# Designing a minibinder against EngB

The target was the probable GTP-binding protein EngB from Aquificota.

Target sequence: MSGRKEGVVFVGSFRENFPEDNRKHVVFVGRSNVGKSSLINMLVGRKVAHVSKEPGRTRAINFFLWNDELYLVDVPGYGYAKVSGEERERWRLMMEKYFTQCREKIQWVFLLIDSQVGPTPLDRSMIEFLSSLNIPYVFVLTKEDKADQKEKEKTIKELSLLSKAPIVITSAKEGKGKKELLKFLKVE

Starting binder: MKKEETVEISVDPKDVGKAIREAFKNGVKILIMNFPSGTVVRGELEEDEEGEIRPKLFVLFLLPDD

Structure prediction before any mutation:
Amino acid sequence: MSGRKEGVVFVGSFRENFPEDNRKHVVFVGRSNVGKSSLINMLVGRKVAHVSKEPGRTRAINFFLWNDELYLVDVPGYGYAKVSGEERERWRLMMEKYFTQCREKIQWVFLLIDSQVGPTPLDRSMIEFLSSLNIPYVFVLTKEDKADQKEKEKTIKELSLLSKAPIVITSAKEGKGKKELLKFLKVE
Amino acid sequence: MKKEETVEISVDPKDVGKAIREAFKNGVKILIMNFPSGTVVRGELEEDEEGEIRPKLFVLFLLPDD
């Protein structure tokens, strides 16, 4: 027997000293309430991620082992208005530690953008941050089922002006875009 | 001509690669990049084993979360 495990396994929550093996990472980032947990759950086919609604608590980066081959890395959403300045600073430091320690392992960052809203100022800051580190990323438009055609076209146009990164359109409610996202999870 | 060890620039995300390469060629050790959204990234420039030039230490300021 190969000993390989299929499926997804929760590895742990980390603020530092992240897993150091040679597995690649696919990292999920986005504003709070962009639909990140729903997207992760759609992608893995079962409920493994959930939305935290407890303000003031320091959140951590969650690692899920996918098919014993790569980590799905769930970063706490940014822009949650009810957190203290100290919590925001701890979030910033955690992000700096993660990207500093692990950026050579990052295969892709999935930067989630709400289809109806488009890129917010904090999303633009994240684009600038990833670009400064030369980290590969993909725009993942979420909640496509809730956006009309004009909103989707506006969002796509705005993103194209900011970056040449690929765009994948998804709806976790309808299961749209899963096959396209799975292509980014291949390890070679 | 005197070369600056620390340089601060304004840069668009699409131009970052060019800006980093030019700064490194000119002897810059620490590059501070100001982005249109107010994001500031500060990094010490180094060349890796593959010849890529990138910040080895950086500080993230995600504005405007205040």

All structures and effects on binding described here were computed, and none was tested by experiment.

## Strand 4 and the surrounding sheet

The binder mutation p.Arg54Tyr was predicted to boost binding. On strand 4, arginine had formed a salt bridge with target Glu104 but lay beside the like-charged target Arg103. Tyrosine touched the latter and hydrogen-bonded to the former, probably relieving repulsion, while binder Asp48 gained a salt bridge to Arg103. This variant became the current lead.

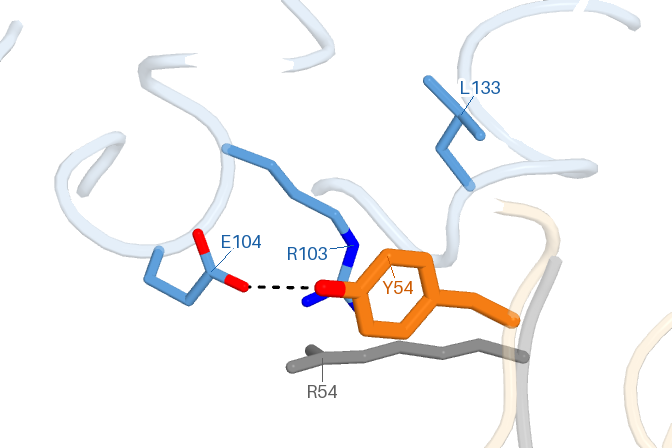
Mutation p.Arg54Tyr with target Arg103, Glu104 and Leu133 (old side chain gray, new orange, target blue). These views use one predicted model apiece and draw its polar contacts as dashes; some don't hold up in repeat predictions, and the text doesn't count them.

Combining p.Met33Leu, p.Tyr54Arg, p.Phe61Gln and p.Leu62Phe scored below the current lead. Binder Phe62 reached additional hydrophobic residues, target Met126 and Phe129, but Leu33 only grazed target Ser132, and Gln61 made no lasting contact. The returning arginine, accompanied by loss of the binder's Asp48 salt bridge, was a plausible culprit.

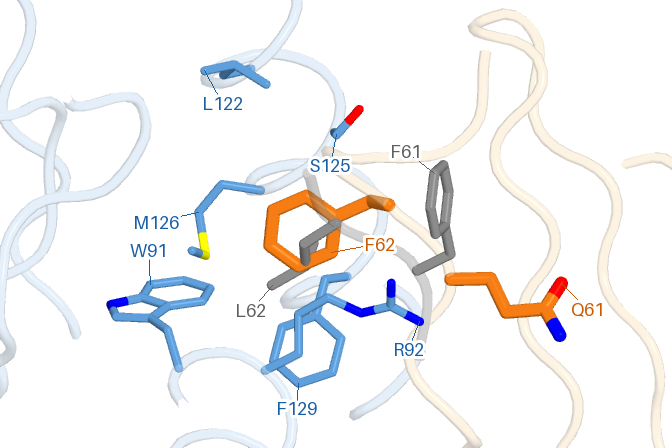
Mutations p.Leu62Phe and p.Phe61Gln with target Trp91, Arg92, Met126 and Phe129.

A variant carrying p.Phe35Lys, p.Thr39Asp, p.Tyr54Trp and p.Phe61Trp was predicted to be severely damaging and could not be placed reliably. Binder Phe35 and Thr39 had both contacted target Glu128, so losing the ring or bringing an acid there may have hurt.

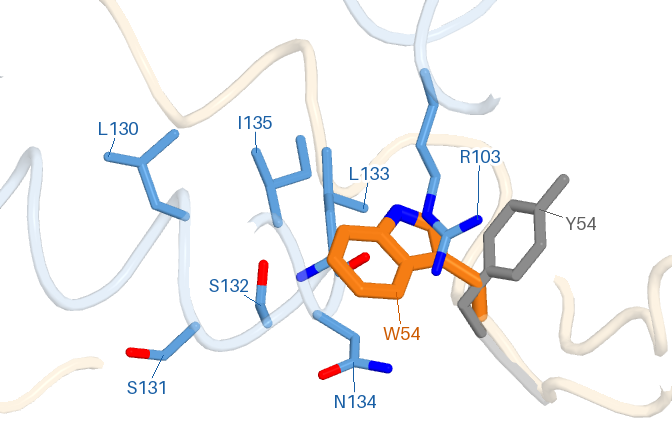
Mutation p.Tyr54Trp, overlaid on the earlier pose, with target Arg103, Leu133 and Asn134.

Together, p.Ile30Thr, p.Leu57Asn, p.Leu62Phe and p.Leu63Tyr were predicted to be advantageous, and all four were kept. Binder positions 30 and 57 had no persistent contacts before or after. Phe62 on the binder's strand 5 added target Arg92 to its contacts, and the adjoining Tyr63 settled against target Leu122 and Ser125. The larger rings may have covered this surface more fully.

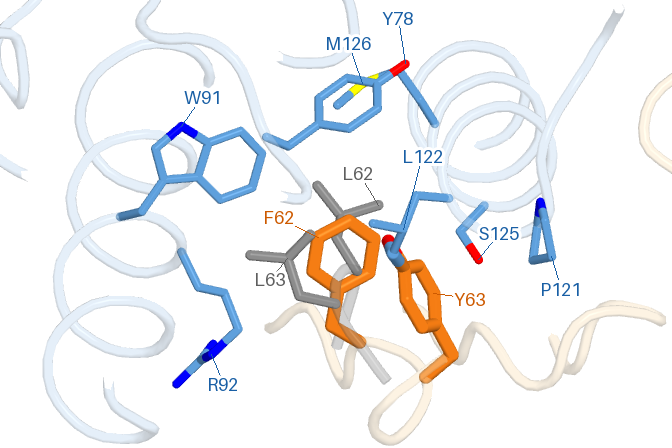
Mutations p.Leu62Phe and p.Leu63Tyr with target Trp91, Arg92, Leu122 and Ser125.

## Helix 1 and the strands facing the target's Ser125 to Ser132

In the binder's helix 1, p.Ile20Phe was predicted to diminish binding. Isoleucine had only brushed target Ser132, whereas phenylalanine lay against it and target Asn134. However, binder Val16 lost its Ser132 contact, suggesting that the ring crowded a neighbor away.

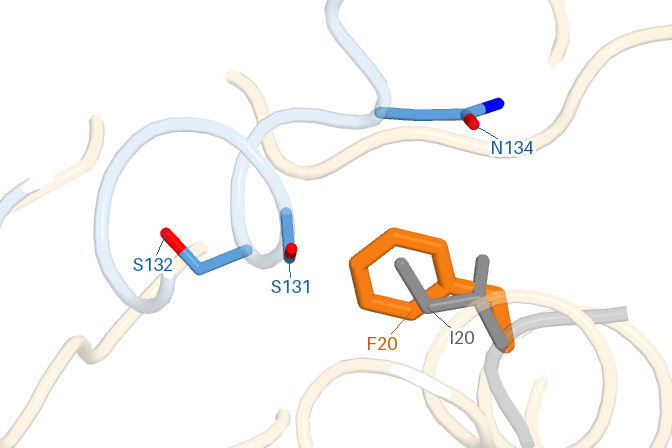
Mutation p.Ile20Phe with target Ser131, Ser132 and Asn134.

The pair p.Met33Ala and p.Thr39Val also scored below the current lead. Alanine on strand 2 no longer reached target Ser132. Valine on strand 3 touched target Ser125 and Glu128 but lacked threonine's hydroxyl for hydrogen bonding to them. Either loss could have contributed.

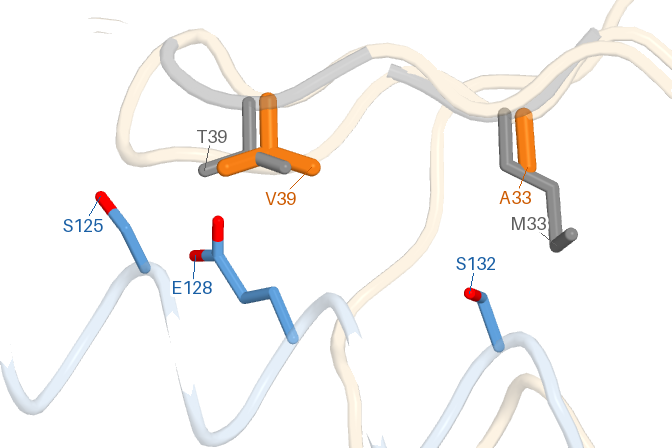
Mutations p.Thr39Val and p.Met33Ala with target Ser125, Glu128 and Ser132.

The set p.Lys14Ala, p.Leu60Val, p.Tyr63Phe and p.Asp66Asn was predicted to be tolerated, with essentially no change, and was not adopted. Binder Val60 preserved leucine's backbone hydrogen bonds to target Arg92 and Glu96, which need no particular side chain. The other three positions lost contacts around target Leu161, Leu122 and Ser125, apparently at little net cost.

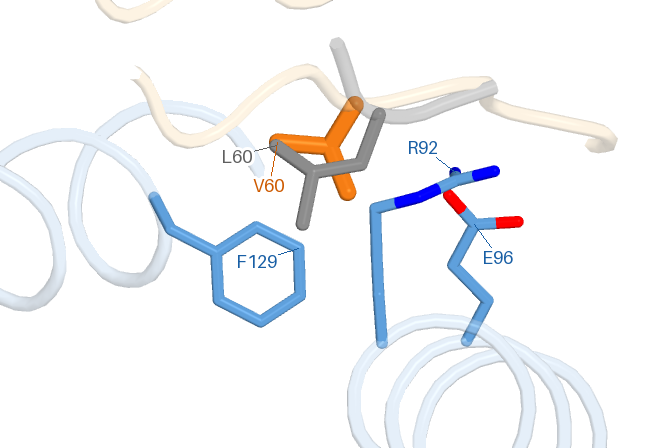
Mutation p.Leu60Val with target Arg92, Glu96 and Phe129.

## Loop position 58, strand 5 and their neighbors

Pairing p.Thr39Val with p.Phe58Lys was predicted to boost binding, and this variant became the current lead. Binder Phe58 had occupied a patch formed by target Glu96, Phe99, Thr100, Phe129 and Leu133, which lysine abandoned. The binder shifted, and its Phe61 covered much of that patch, perhaps compensating. Binder Ser37 gained a hydrogen bond to target Ser125, which Val39 could only touch.

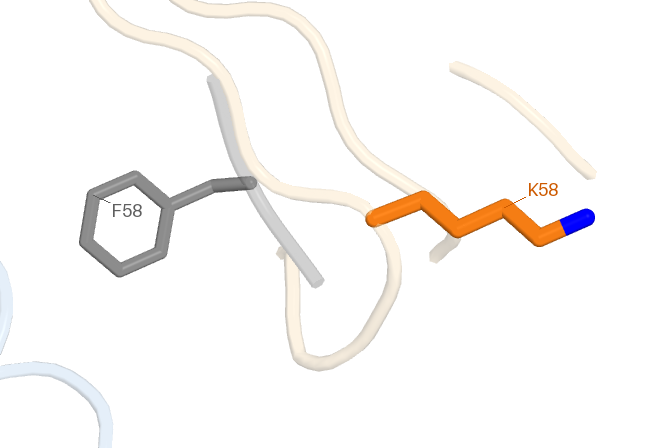
Mutation p.Phe58Lys, with the old binder overlaid on the new pose and no target residue close enough to draw.

With p.Ser37Asp, p.Glu52Gln and p.Tyr63Trp, the design scored far below the current lead, and its placement became uncertain. All three original binder residues had made hydrogen bonds: Ser37 to target Ser125 and Glu128, Glu52 to target Asn134, and Tyr63 to target Glu96. Aspartate beside Glu128 may have introduced repulsion.

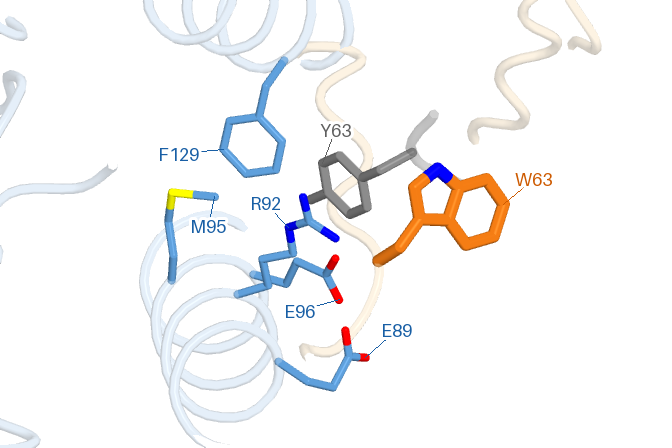
Mutation p.Tyr63Trp, overlaid on the earlier pose, with target Arg92, Met95 and Glu96.

Introducing p.Lys14Ile, p.Glu52Asp and p.Tyr54Trp was predicted to diminish binding sharply. Each removed a hydrogen bond: isoleucine to the backbone of target Leu161, the shorter aspartate to target Asn134, and tryptophan to target Glu104. Binder Phe61 also lost its hold on target Thr100 and Leu133, so the damage may have been cumulative.

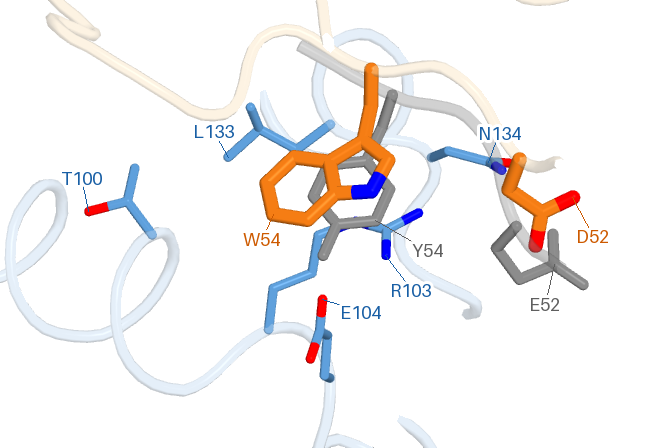
Mutations p.Tyr54Trp and p.Glu52Asp with target Arg103, Glu104 and Asn134.

The combination p.Met33Glu, p.Ser37Glu and p.Asp48Arg was predicted to be highly damaging, leaving no dependable model of the complex. Binder Met33 had rested against target Ser132, and Asp48 against target Glu104. A likely problem was again an acid replacing the serine that hydrogen-bonded to target Glu128.

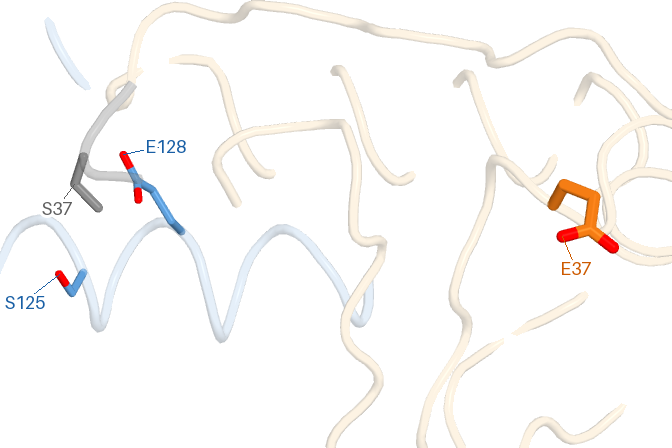
Mutation p.Ser37Glu, overlaid on the earlier pose, with target Ser125 and Glu128.

A variant with p.Pro55Asp and p.Phe61His scored far lower and lacked a trustworthy pose. Binder Pro55 had only skimmed target Ser132 and Leu133, but Phe61 had covered target Phe129 and Leu133. Both replacements put polar groups near a largely hydrophobic surface, which probably suited it poorly.

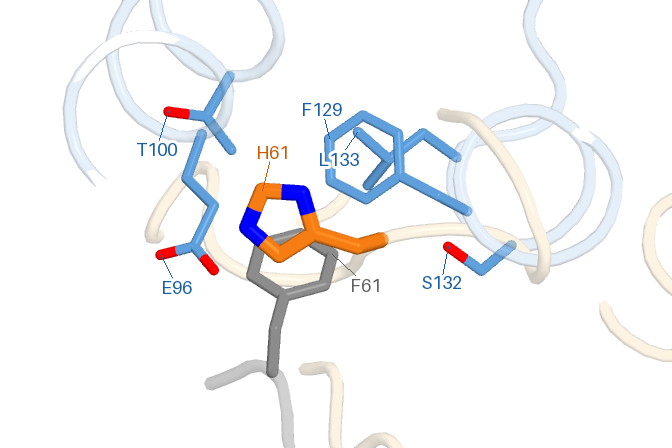
Mutation p.Phe61His, overlaid on the earlier pose, with target Thr100, Phe129 and Leu133.

The mutations p.Phe35Trp, p.Asp48Glu and p.Phe61Leu were together predicted to diminish binding greatly, again without a reliable pose. Although chemically conservative, they enlarged the ring facing target Glu128 and Ser132, lengthened the acid near target Glu104, and removed the ring covering target Phe129. Shape may therefore have mattered as much as chemical class.

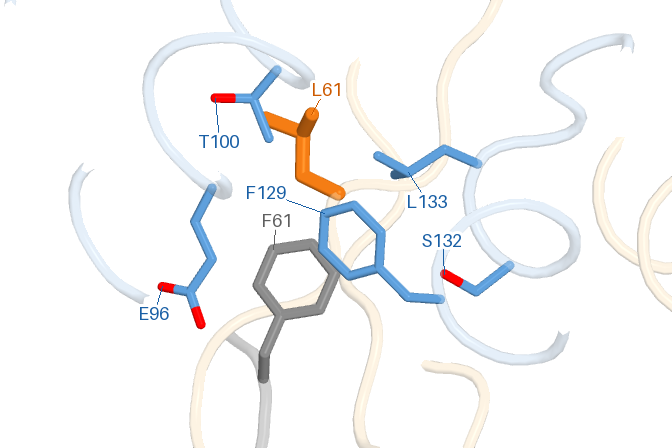
Mutation p.Phe61Leu, overlaid on the earlier pose, with target Glu96, Phe129 and Leu133.

Combining p.Lys25Glu, p.Lys58Phe and p.Phe61Gln scored above the current lead and replaced it. Binder Phe58 reclaimed its patch, including target Phe99, while Gln61 withdrew and position 25 stayed clear of the target. Binder Asp48 regained its salt bridge to target Arg103. One phenylalanine, supplied from either position, appeared sufficient for the patch.

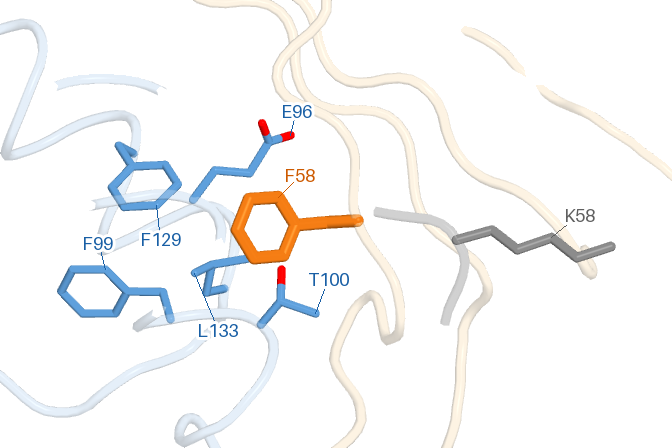
Mutation p.Lys58Phe, with the old binder overlaid on the new pose, beside target Phe99, Phe129 and Leu133.

## Around the target's Arg103 and Ser132

The pair p.Tyr54Lys and p.Phe58Tyr was predicted to be strongly damaging. Lysine formed a salt bridge with target Glu104, but the bridge between binder Asp48 and target Arg103 disappeared. Binder Tyr58 retained only target Leu133 from the patch, perhaps because its hydroxyl was hard to bury.

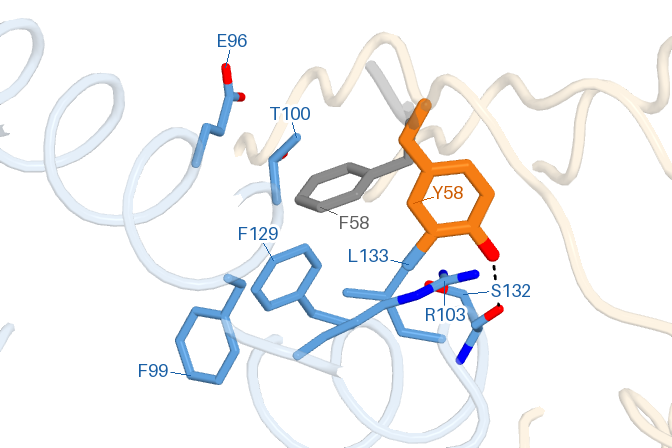
Mutation p.Phe58Tyr with target Phe99, Phe129 and Leu133.

A variant bearing p.Lys14Asn, p.Asp48Tyr, p.Tyr54Phe and p.Asp65Leu scored far below the current lead and could not be positioned with confidence. Binder Lys14 had made only faint contacts. The other mutations removed the groups that formed salt bridges with target Arg103 and Arg88 and a hydrogen bond with target Glu104, plausibly explaining the decline.

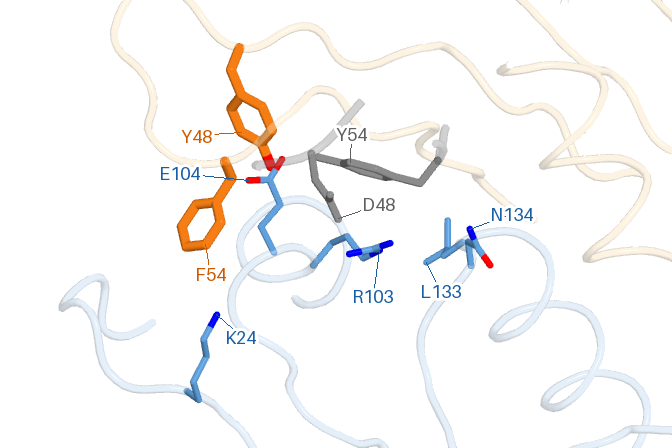
Mutations p.Tyr54Phe and p.Asp48Tyr, overlaid on the earlier pose, with target Arg103 and Glu104.

On its own, p.Met33His was predicted to diminish binding steeply. Histidine kept methionine's contact with target Ser132 and added a hydrogen bond, yet binder Val16, Val39 and Tyr63 each lost a contact. The rigid ring may have fitted less well, though the contacts did not explain so large a drop.

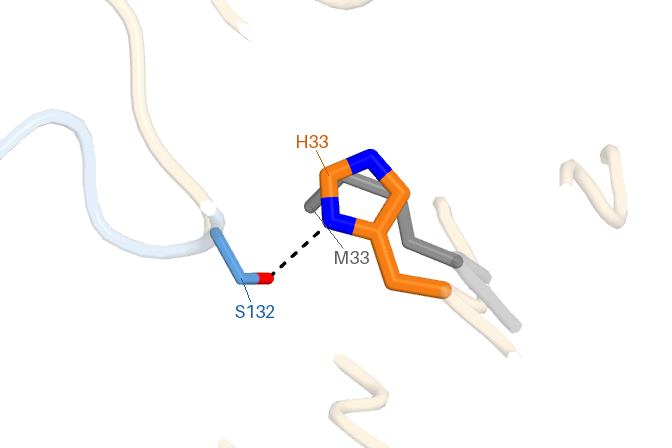
Mutation p.Met33His with target Ser132.

## What EngB wants from a binder

The best design was the variant that introduced p.Lys25Glu, p.Lys58Phe and p.Phe61Gln. It scored far above the starting binder, with a confidently modeled interface.

Final binder: MKKEETVEISVDPKDVGKAIREAFENGVKTLIMNFPSGVVVRGELEEDEEGEIYPKNFVLQFYPDD

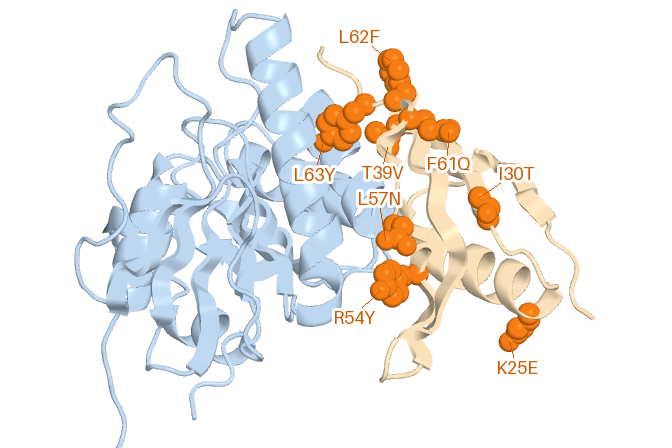
The final complex, with the target pale blue, the binder pale orange and side chains differing from the start as orange spheres.

The predictions favored a phenylalanine against the target's Phe129 and Leu133, supplied in the best design by binder position 58. Opposite the target's Arg103 and Glu104, they favored the uncharged, hydrogen-bonding binder Tyr54, supported by Asp48.

Along target Ser125 to Ser132, the favored binder residues were flexible Met33, aromatic Phe35 and small, polar Ser37, with threonine or valine workable at 39. Binder Glu52 hydrogen-bonded to target Asn134, Asp65 paired with target Arg88, and the backbone at 60 bonded to target Arg92 and Glu96. Aromatic residues at binder positions 62 and 63 arrived together in a favorable variant.

The predictions argued against extra bulk at binder position 20 and histidine at 33. Less certainly, because these mutations came in groups, they disfavored acids facing target Glu128, replacing binder Tyr54, and removing the phenylalanine from the hydrophobic patch without another to take its place.